# Nanobody variants against a DUF4440 domain-containing protein

The target was a DUF4440 domain-containing protein from Acetobacteraceae.

Target sequence: MNKEELLNKLETEVVDLHVVLQAWFRGEGGNDPSVVTRHFDADFQMVGAAGRVLSCAVFAAALPGLYGSRPGLVMEIQNVEIRHVFNGGVVGFYREIQTQGEQRTERWSSVVLVDGEEGFVWKQLHETFCS

Starting nanobody, numbered sequentially along the chain: ELQLVESGGGLVQAGGSLTVSCAASGFDLSFFNMGWSRQAPGKERELVAGIDSDGSTTYADTVKGRFTISRDNAKNTLYLQMNSLKPEDTAMYYCARLVKRDDGANYALYWGQGTQVTVSG

Predicted starting complex, target first:
């Protein structure tokens, strides 16, 4: 896979997950949590922008309560980059802007995506708020 | 390092024509789906034209038949030729890299500041 195809694959996965998450938080569409959880490796772990560590199991268990919890949320992805390519996956980097009403936050995200059966799955995510 | 730089906007009379350009650097635009969006004052950004990596084109109903998207892969440049311009075409025009979602819809990624098109009359 050449560099341009890999970048497009990375961009597609990052965007797809965030559009699905936006709809989930808005309470739009179906409420089957598998539309979200199918993106994650079973060993997925993240550090949220506020510094909390969440396992895949903790995140998945929280999803039903998050459905519709942030009406009007907009999640915008910017500046997606490949930082490193390794055998079986990629390290990506991107910016995420969230707005809801008058509130606005920005974060940088570093991600490890690995090859799954149907495309990339998320192995590790580390988010940091922009100052 | 990735940049999209829009240019060629200006003031034009209703019924007139204008072509805007987008120079890409840091990537080869021939491998990506590309598009043009516009944003009028007080409105949301609207995707008006798209061109897939295979050359297939799509247009919003409001511009179909009047606007033509094209690209020059050798110059790494995207174009939007706008004919029969109307005052409601007045907007900041942005070029975008398009990501096709699993449901077939396009998601637009932007890097540039846009180029202003103002249609008077």
């Amino acid at each position: 896979m050449n560099k341009e195809e890999l970048l497009n694959k990375l961009e597609t996965e990052v965007v797809d997950l965030h559009v699905v998450l936006q709809a989930w938080f808005r309470g739009e569409g179906g409420n089957d949590p598998s539309v979200v959880t199918r993106h994650f490796d079973a060993d997925f772990q993240m550090v949220g922008a506020a510094g909390r560590v969440l396992s895949c199991a903790v995140f998945a268990a929280a999803l039903p309560g998050l459905y519709g919890s942030r009406p009007g949320l907009v999640m915008e992805i910017q500046n997606v980059e490949i930082r490193h390519v390794f055998n079986g996956g990629v390290v990506g980097f991107y910016r995420e802007i969230q707005t809801q009403g008058e509130q606005r936050t920005e974060r940088w995200s570093s991600v490890v995506l690995v090859d799954g059966e149907e495309g990339f799955v998320w192995k590790q995510l580390h988010e940091t708020f922009c100052s | 390092e990735l940049q999209l730089v829009e240019s060629g906007g200006g003031l034009v009379q209703a019924g007139g024509s204008l072509t805007v350009s987008c120079a890409a650097s840091g990537f080869d635009l021939s491998f990506f789906n590309m598009g043009w969006s516009r944003q009028a004052p007080g409105k949301e950004r609207e995707l008006v034209a798209g061109i897939d990596s295979d050359g297939s084109t799509t247009y919003a109903d409001t511009v179909k038949g009047r606007f033509t998207i094209s690209r020059d892969n050798a110059k790494n440049t995207l174009y939007l030729q706008m004919n029969s311009l109307k005052p409601e075409d007045t907007a900041m025009y942005y070029c975008a890299r398009l990501v096709k979602r699993d449901d077939g819809a396009n998601y637009a990624l932007y890097w540039g500041q846009g180029t202003q098109v103002t249609v008077s009359g």

All structures were computed models of the complex, and all binding outcomes were predictions rather than measurements.

## 1. R97K+V99A+R101K+Y107R

All four swaps fell in the binder's CDR3. R97 and R101 had formed salt bridges with target E11 and D16, respectively, and V99 had rested on target E11, T12 and V15. R101 and Y107 had covered target V15 and V19, with Y107 also hydrogen-bonding to the target's I77 backbone.

The variant was expected to be a much weaker binder than the start and was dropped. It had no reliable modeled placement. Poorer cover of the target valines may have contributed, but no swap could be singled out.

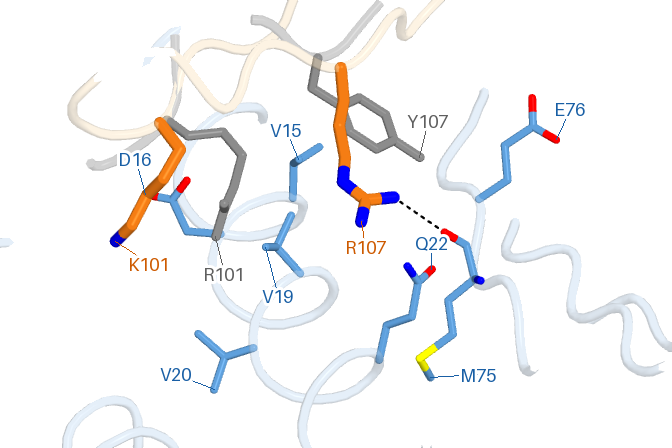
Y107R and R101K near target V15, D16 and V19, with old side chains in gray, new ones in orange and target residues in blue. In every panel, a dashed line is a polar contact in that particular model; the text goes by what most predictions agree on, which may be fewer bonds.

## 2. F31Y+D102S

Binder F31, in CDR1, had leaned on target E4. In CDR3, D102 had made a salt bridge with target R38 and a backbone hydrogen bond to target D16, whose negative charge lay close to its own.

The pair was predicted to be helpful and gave the best design so far. Y31 still touched target E4. S102 lost the salt bridge but kept the backbone bond and added another hydrogen bond to target D16. Relief of charge repulsion was a plausible reason, although neither swap was tested alone.

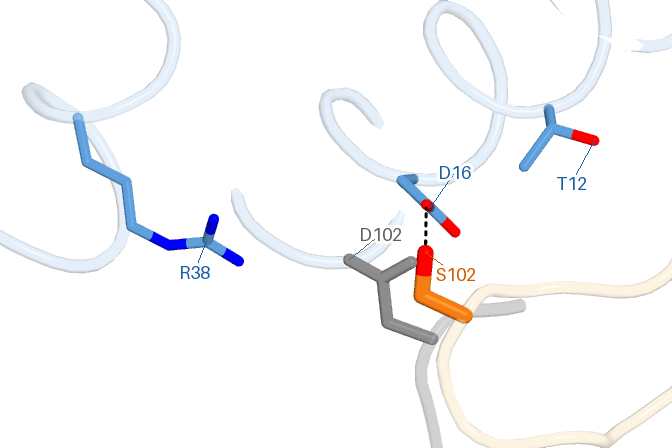
D102S beside target T12, D16 and R38.

## 3. Y31D+F32N+S102L+N106L

Binder Y31 had contacted target E4, F32 had lain against target E4 and N8, and S102 had hydrogen-bonded to target D16. N106, in CDR3, had no consistent partner.

Together the swaps were predicted to be very harmful, and none was kept. The modeled complex was too uncertain to assign contacts. Leucine could not have replaced serine's side-chain hydrogen bond, but that was only one possible cause.

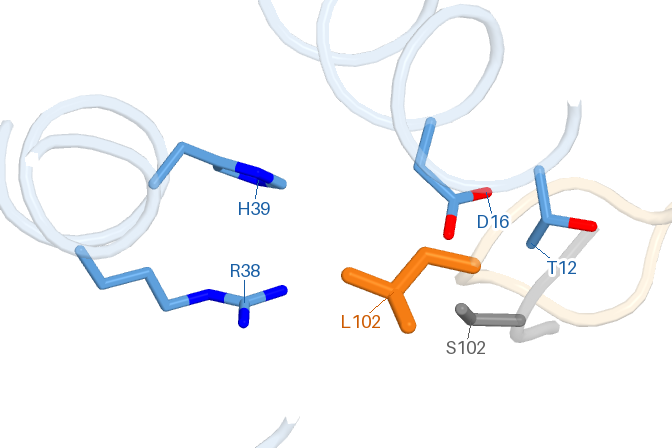
S102L overlaid on the earlier design's pose, near target T12, D16, R38 and H39.

## 4. F32N

This swap replaced only the binder ring that lay against target E4 and N8.

It was predicted to be harmless but brought no gain, so F32 stayed. N32 merely grazed those residues, and the binder's framework W111 lost contact with target N79. The ring's packing apparently contributed little.

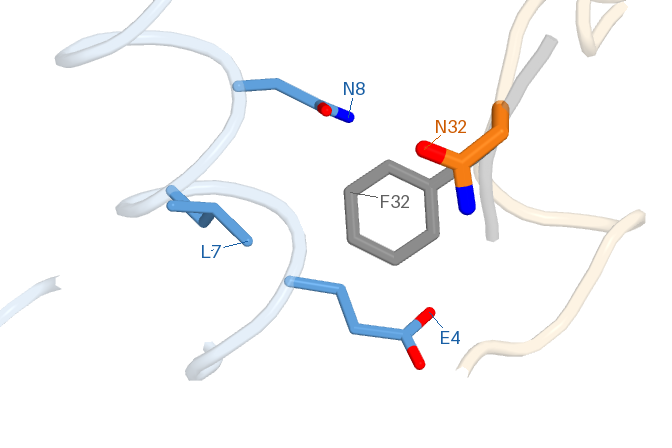
F32N next to target E4, L7 and N8.

## 5. Y31R+R97H+Y107I+Y110S

Binder Y31 had touched target E4, while R97 had rested on target L7 and paired with E11. Y107 had covered target V15, V19 and I77 and bonded to the I77 backbone. Y110, also in CDR3, had only brushed target E76, Q78 and N79.

A far weaker binder was expected, and the variant was set aside without a dependable docking position. Histidine, shorter and mostly neutral, probably could not sustain the salt bridge, and isoleucine lacked tyrosine's reach and hydroxyl. Their separate effects were unknown.

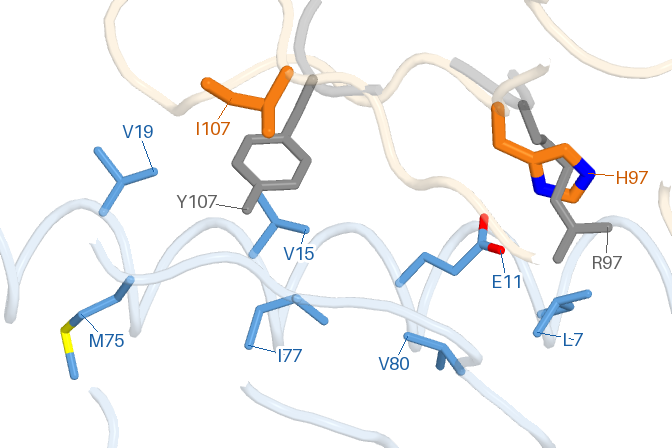
Y107I and R97H with target L7, E11, V15, V19 and I77.

## 6. Y31N

Binder Y31, whose ring sat against target E4, became a small polar asparagine.

Predicted binding was about level with the best design so far, which was retained. N31 still contacted target E4 and added a hydrogen bond to it. That bond may have earned little because it competed with water.

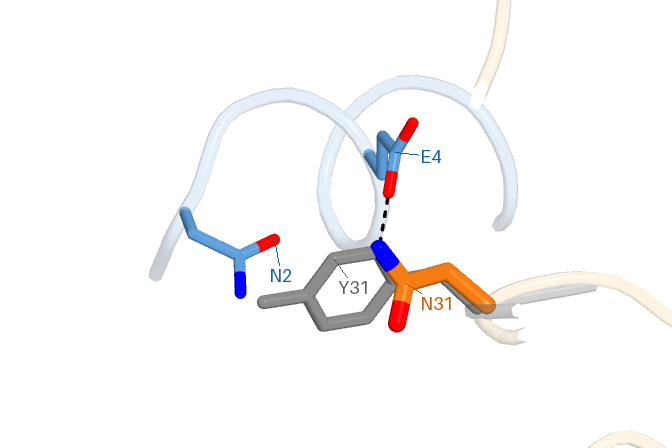
Y31N beside target N2 and E4.

## 7. F32V+R97F+Y107L+Y110L

Hydrophobic side chains went into four binder positions. F32 had contacted target E4 and N8, and R97 had met target L7 and E11. Y107 had spanned target V15, V19 and I77, while Y110 had skimmed target E76, Q78 and N79.

The combination was predicted to be severely harmful and was discarded. No trustworthy arrangement emerged. Phenylalanine would have left target E11 without its positive partner, one possible cost among several.

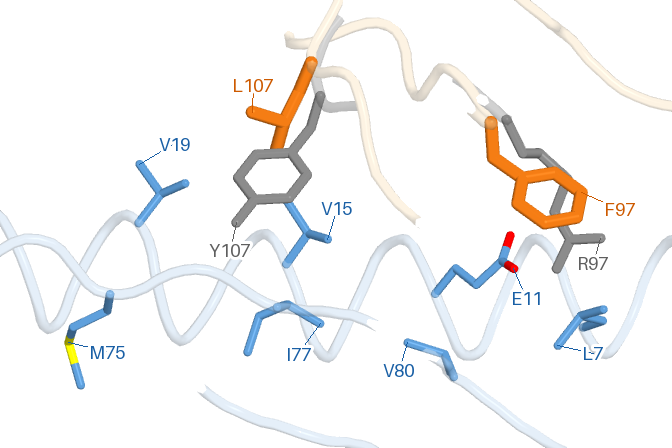
Y107L and R97F superimposed on the earlier design's pose, near target E11, V15, V19 and I77.

## 8. R101Y

In the best design so far, binder R101 lay across target V15 and V19. This variant put tyrosine there.

That swap alone was expected to give a much weaker binder, so arginine stayed. The nanobody could not be placed reliably. A broad, rigid ring perhaps did not fit where a flexible chain had lain along the target helix.

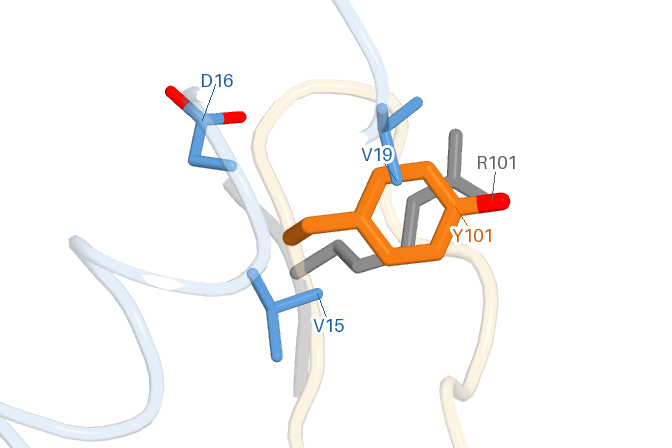
R101Y near target V15, D16 and V19.

## 9. F32H+V99M

Binder F32 had touched target E4 and N8, and V99 had nestled against E11, T12 and V15 on the target helix.

These swaps were predicted to be strongly harmful and were not kept. Their contacts could not be resolved. Because position 32 had tolerated asparagine, the likelier cause was the longer methionine crowding a site suited to valine.

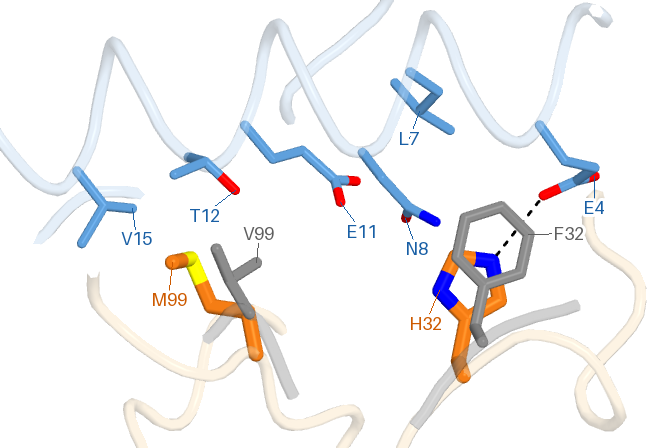
V99M and F32H with target E4, N8, E11, T12 and V15.

## 10. Y31D

Aspartate replaced binder Y31, which had rested on target E4.

The swap was predicted to be harmless, and the best design so far stood. D31 put a negative charge near target E4 at no evident cost, suggesting a forgiving, solvent-exposed position. With Y31D and F32N each tolerated alone, variant 3's result more likely arose from its leucines or from the combination.

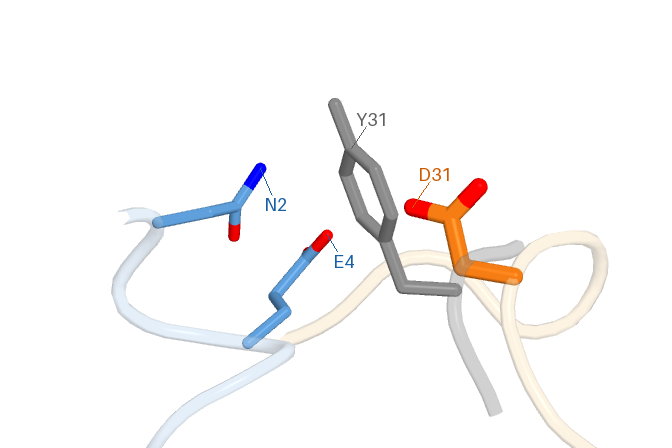
Y31D next to target N2 and E4.

## 11. D28T+Y31N+F32N+S102Y

In the binder's CDR1, D28 had grazed target E4, Y31 had leaned on it, and F32 had contacted target E4 and N8. S102 had hydrogen-bonded to target D16.

This variant was expected to be a stronger binder, and all four swaps were carried forward. None of the new CDR1 residues held a steady contact, but Y102 lay along target T12, E13 and D16 and hydrogen-bonded to E13. Binder E44 gained a salt bridge with target R26 and contact with target V74, while binder R101 paired with target D16 again. The tyrosine's broader contact may have helped, though its share was not isolated.

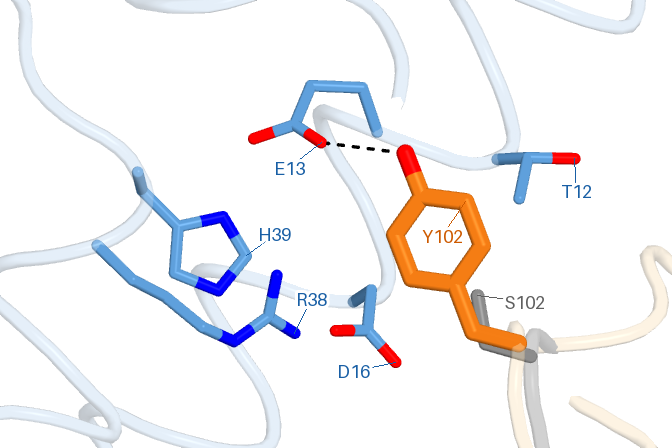
S102Y beside target T12, E13 and D16.

## 12. Y107F+Y110F

Each swap removed a hydroxyl from the binder. Y107 had covered target V15 and V19 and bonded to the target's I77 backbone, whereas Y110 had only brushed target N79.

The pair was predicted to be very harmful, and both tyrosines stayed. Modeling gave no settled complex. Loss of the bond to target I77 was a reasonable explanation, but a role for Y110F could not be excluded.

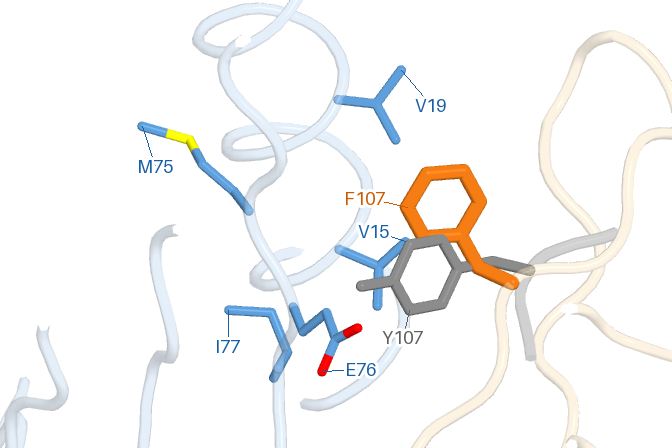
Y107F near target V15, V19 and I77.

## 13. V99Y+R101K+Y107I+L109V

Binder V99 had touched target E11 and T12. R101 and Y107 had shared target V15 and V19, bonding to target D16 and I77, respectively. L109, further along CDR3, had sat among target E11, V15, I77 and V80.

Much weaker binding was expected, and the variant was dropped. Its placement was uncertain. Extra bulk at binder position 99 and loss of the tyrosine at 107 were both plausible causes.

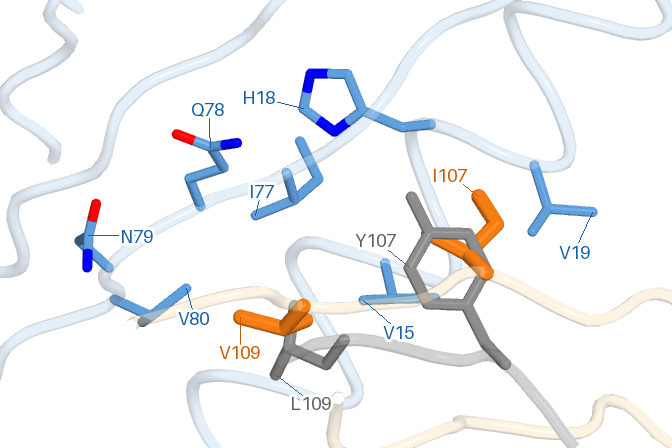
L109V and Y107I with target V15, V19, I77 and V80.

## 14. Y107R

Arginine replaced binder Y107, the ring that covered target V15 and V19 and bonded to the target's I77 backbone.

On its own, this swap was predicted to be highly harmful and was rejected. No credible binding geometry was found. A charged side chain probably suited this hydrophobic patch poorly, which could have been enough to account for variant 1.

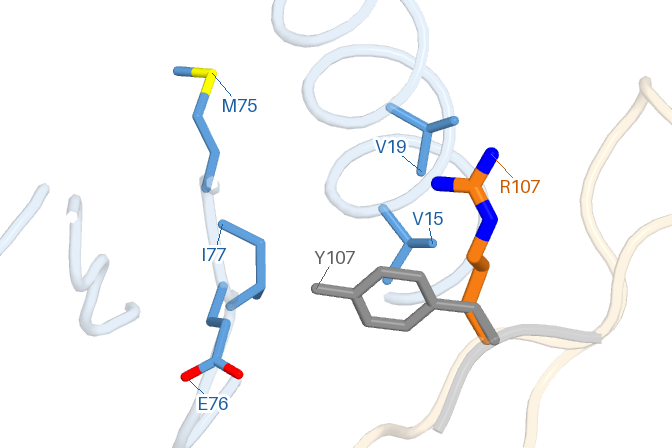
Y107R laid onto the earlier design's pose, near target V15, V19 and I77.

## 15. R101S

Binder R101 had stretched over target V15 and V19 and formed a salt bridge with target D16.

Shortening it to serine was predicted to be helpful, and the variant became the best design so far. S101 only skimmed those residues. Binder T28 gained a backbone hydrogen bond to target E4, R97 bonded to target N8, and V99 regained target V15. Binder E44 lost its salt bridge, and binder K100 and Y102 lost contacts with target T12.

The local contacts did not explain the gain. A small residue may have let the loop settle better, consistent with the predicted harm from tyrosine here.

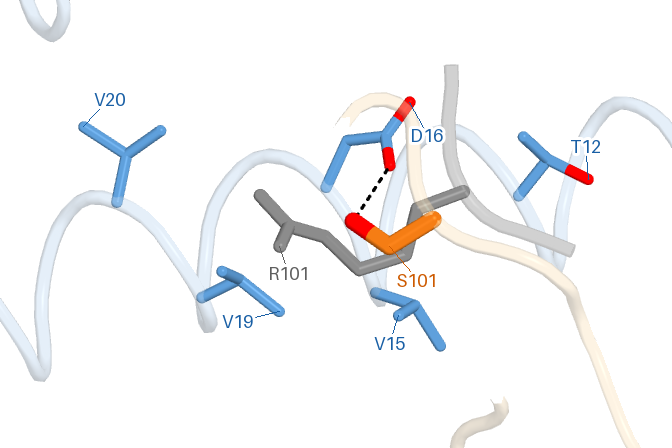
R101S beside target V15, D16 and V19.

## 16. L109T

Binder L109 had made nonpolar contacts with target E11, V15, I77 and V80. It became a smaller, polar threonine.

A stronger binder was expected, and the swap was kept. T109 hydrogen-bonded to target E11 and paired backbone to backbone with target N79. Binder L2 gained contact with target L7, T28 bonded further to target E4, and Y102 bonded to the target's V20 backbone. Binder R45 and Y110 lost their contacts with target E76, including R45's salt bridge. Threonine's hydroxyl and preference for extended backbones likely suited this spot between a glutamate and a target strand.

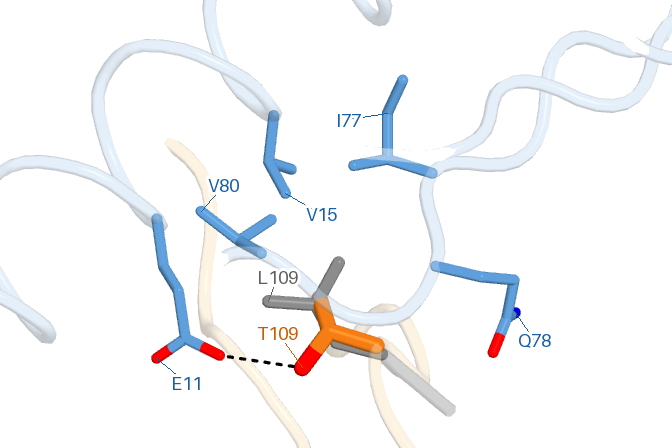
L109T among target E11, V15, I77, Q78 and V80.

## The final design and what the predictions favored

Variant 16 was the best overall and was expected to be a far stronger binder than the start, from which it differed by D28T+F31N+F32N+R101S+D102Y+L109T.

Final sequence: ELQLVESGGGLVQAGGSLTVSCAASGFTLSNNNMGWSRQAPGKERELVAGIDSDGSTTYADTVKGRFTISRDNAKNTLYLQMNSLKPEDTAMYYCARLVKSYDGANYATYWGQGTQVTVSG

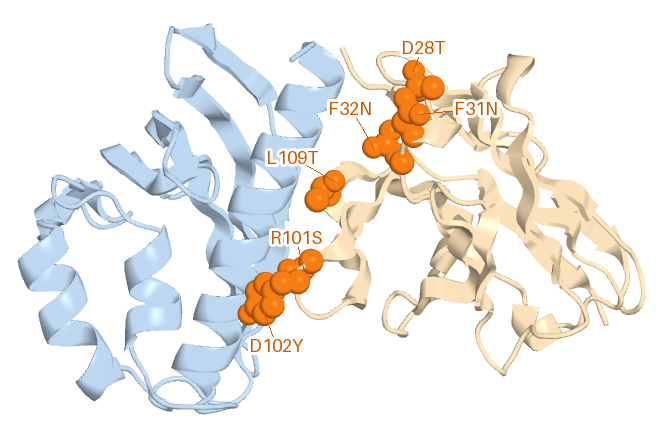
The whole final complex, with the target in pale blue, the binder in pale orange and side chains that differ from the start as orange spheres.

The predictions favored an interface carried by CDR3, and the final one was modeled with confidence. Along the target helix, they favored a positive R97 for target E11 and N8, a compact V99 against target E11, T12 and V15, and a small polar S101 bonding to target D16. An uncharged Y102 lay over target D16, V19 and V20, and Y107 covered target V15 and V19. Every variant lacking Y107 was predicted to bind far more weakly, although its bond to target I77 was not evident in the final model.

Along the target strand, a small hydrogen-bonding threonine was preferred to leucine at binder position 109, with binder residues 108 to 111 engaging target Q78 and N79. Binder positions 31 and 32 did not need aromatic rings.

The predictions argued most directly against tyrosine at binder position 101 and arginine at 107. Less firmly, because the evidence came from combined swaps, they discouraged enlarging V99, replacing R97, removing Y107's hydroxyl or placing a negative charge beside target D16.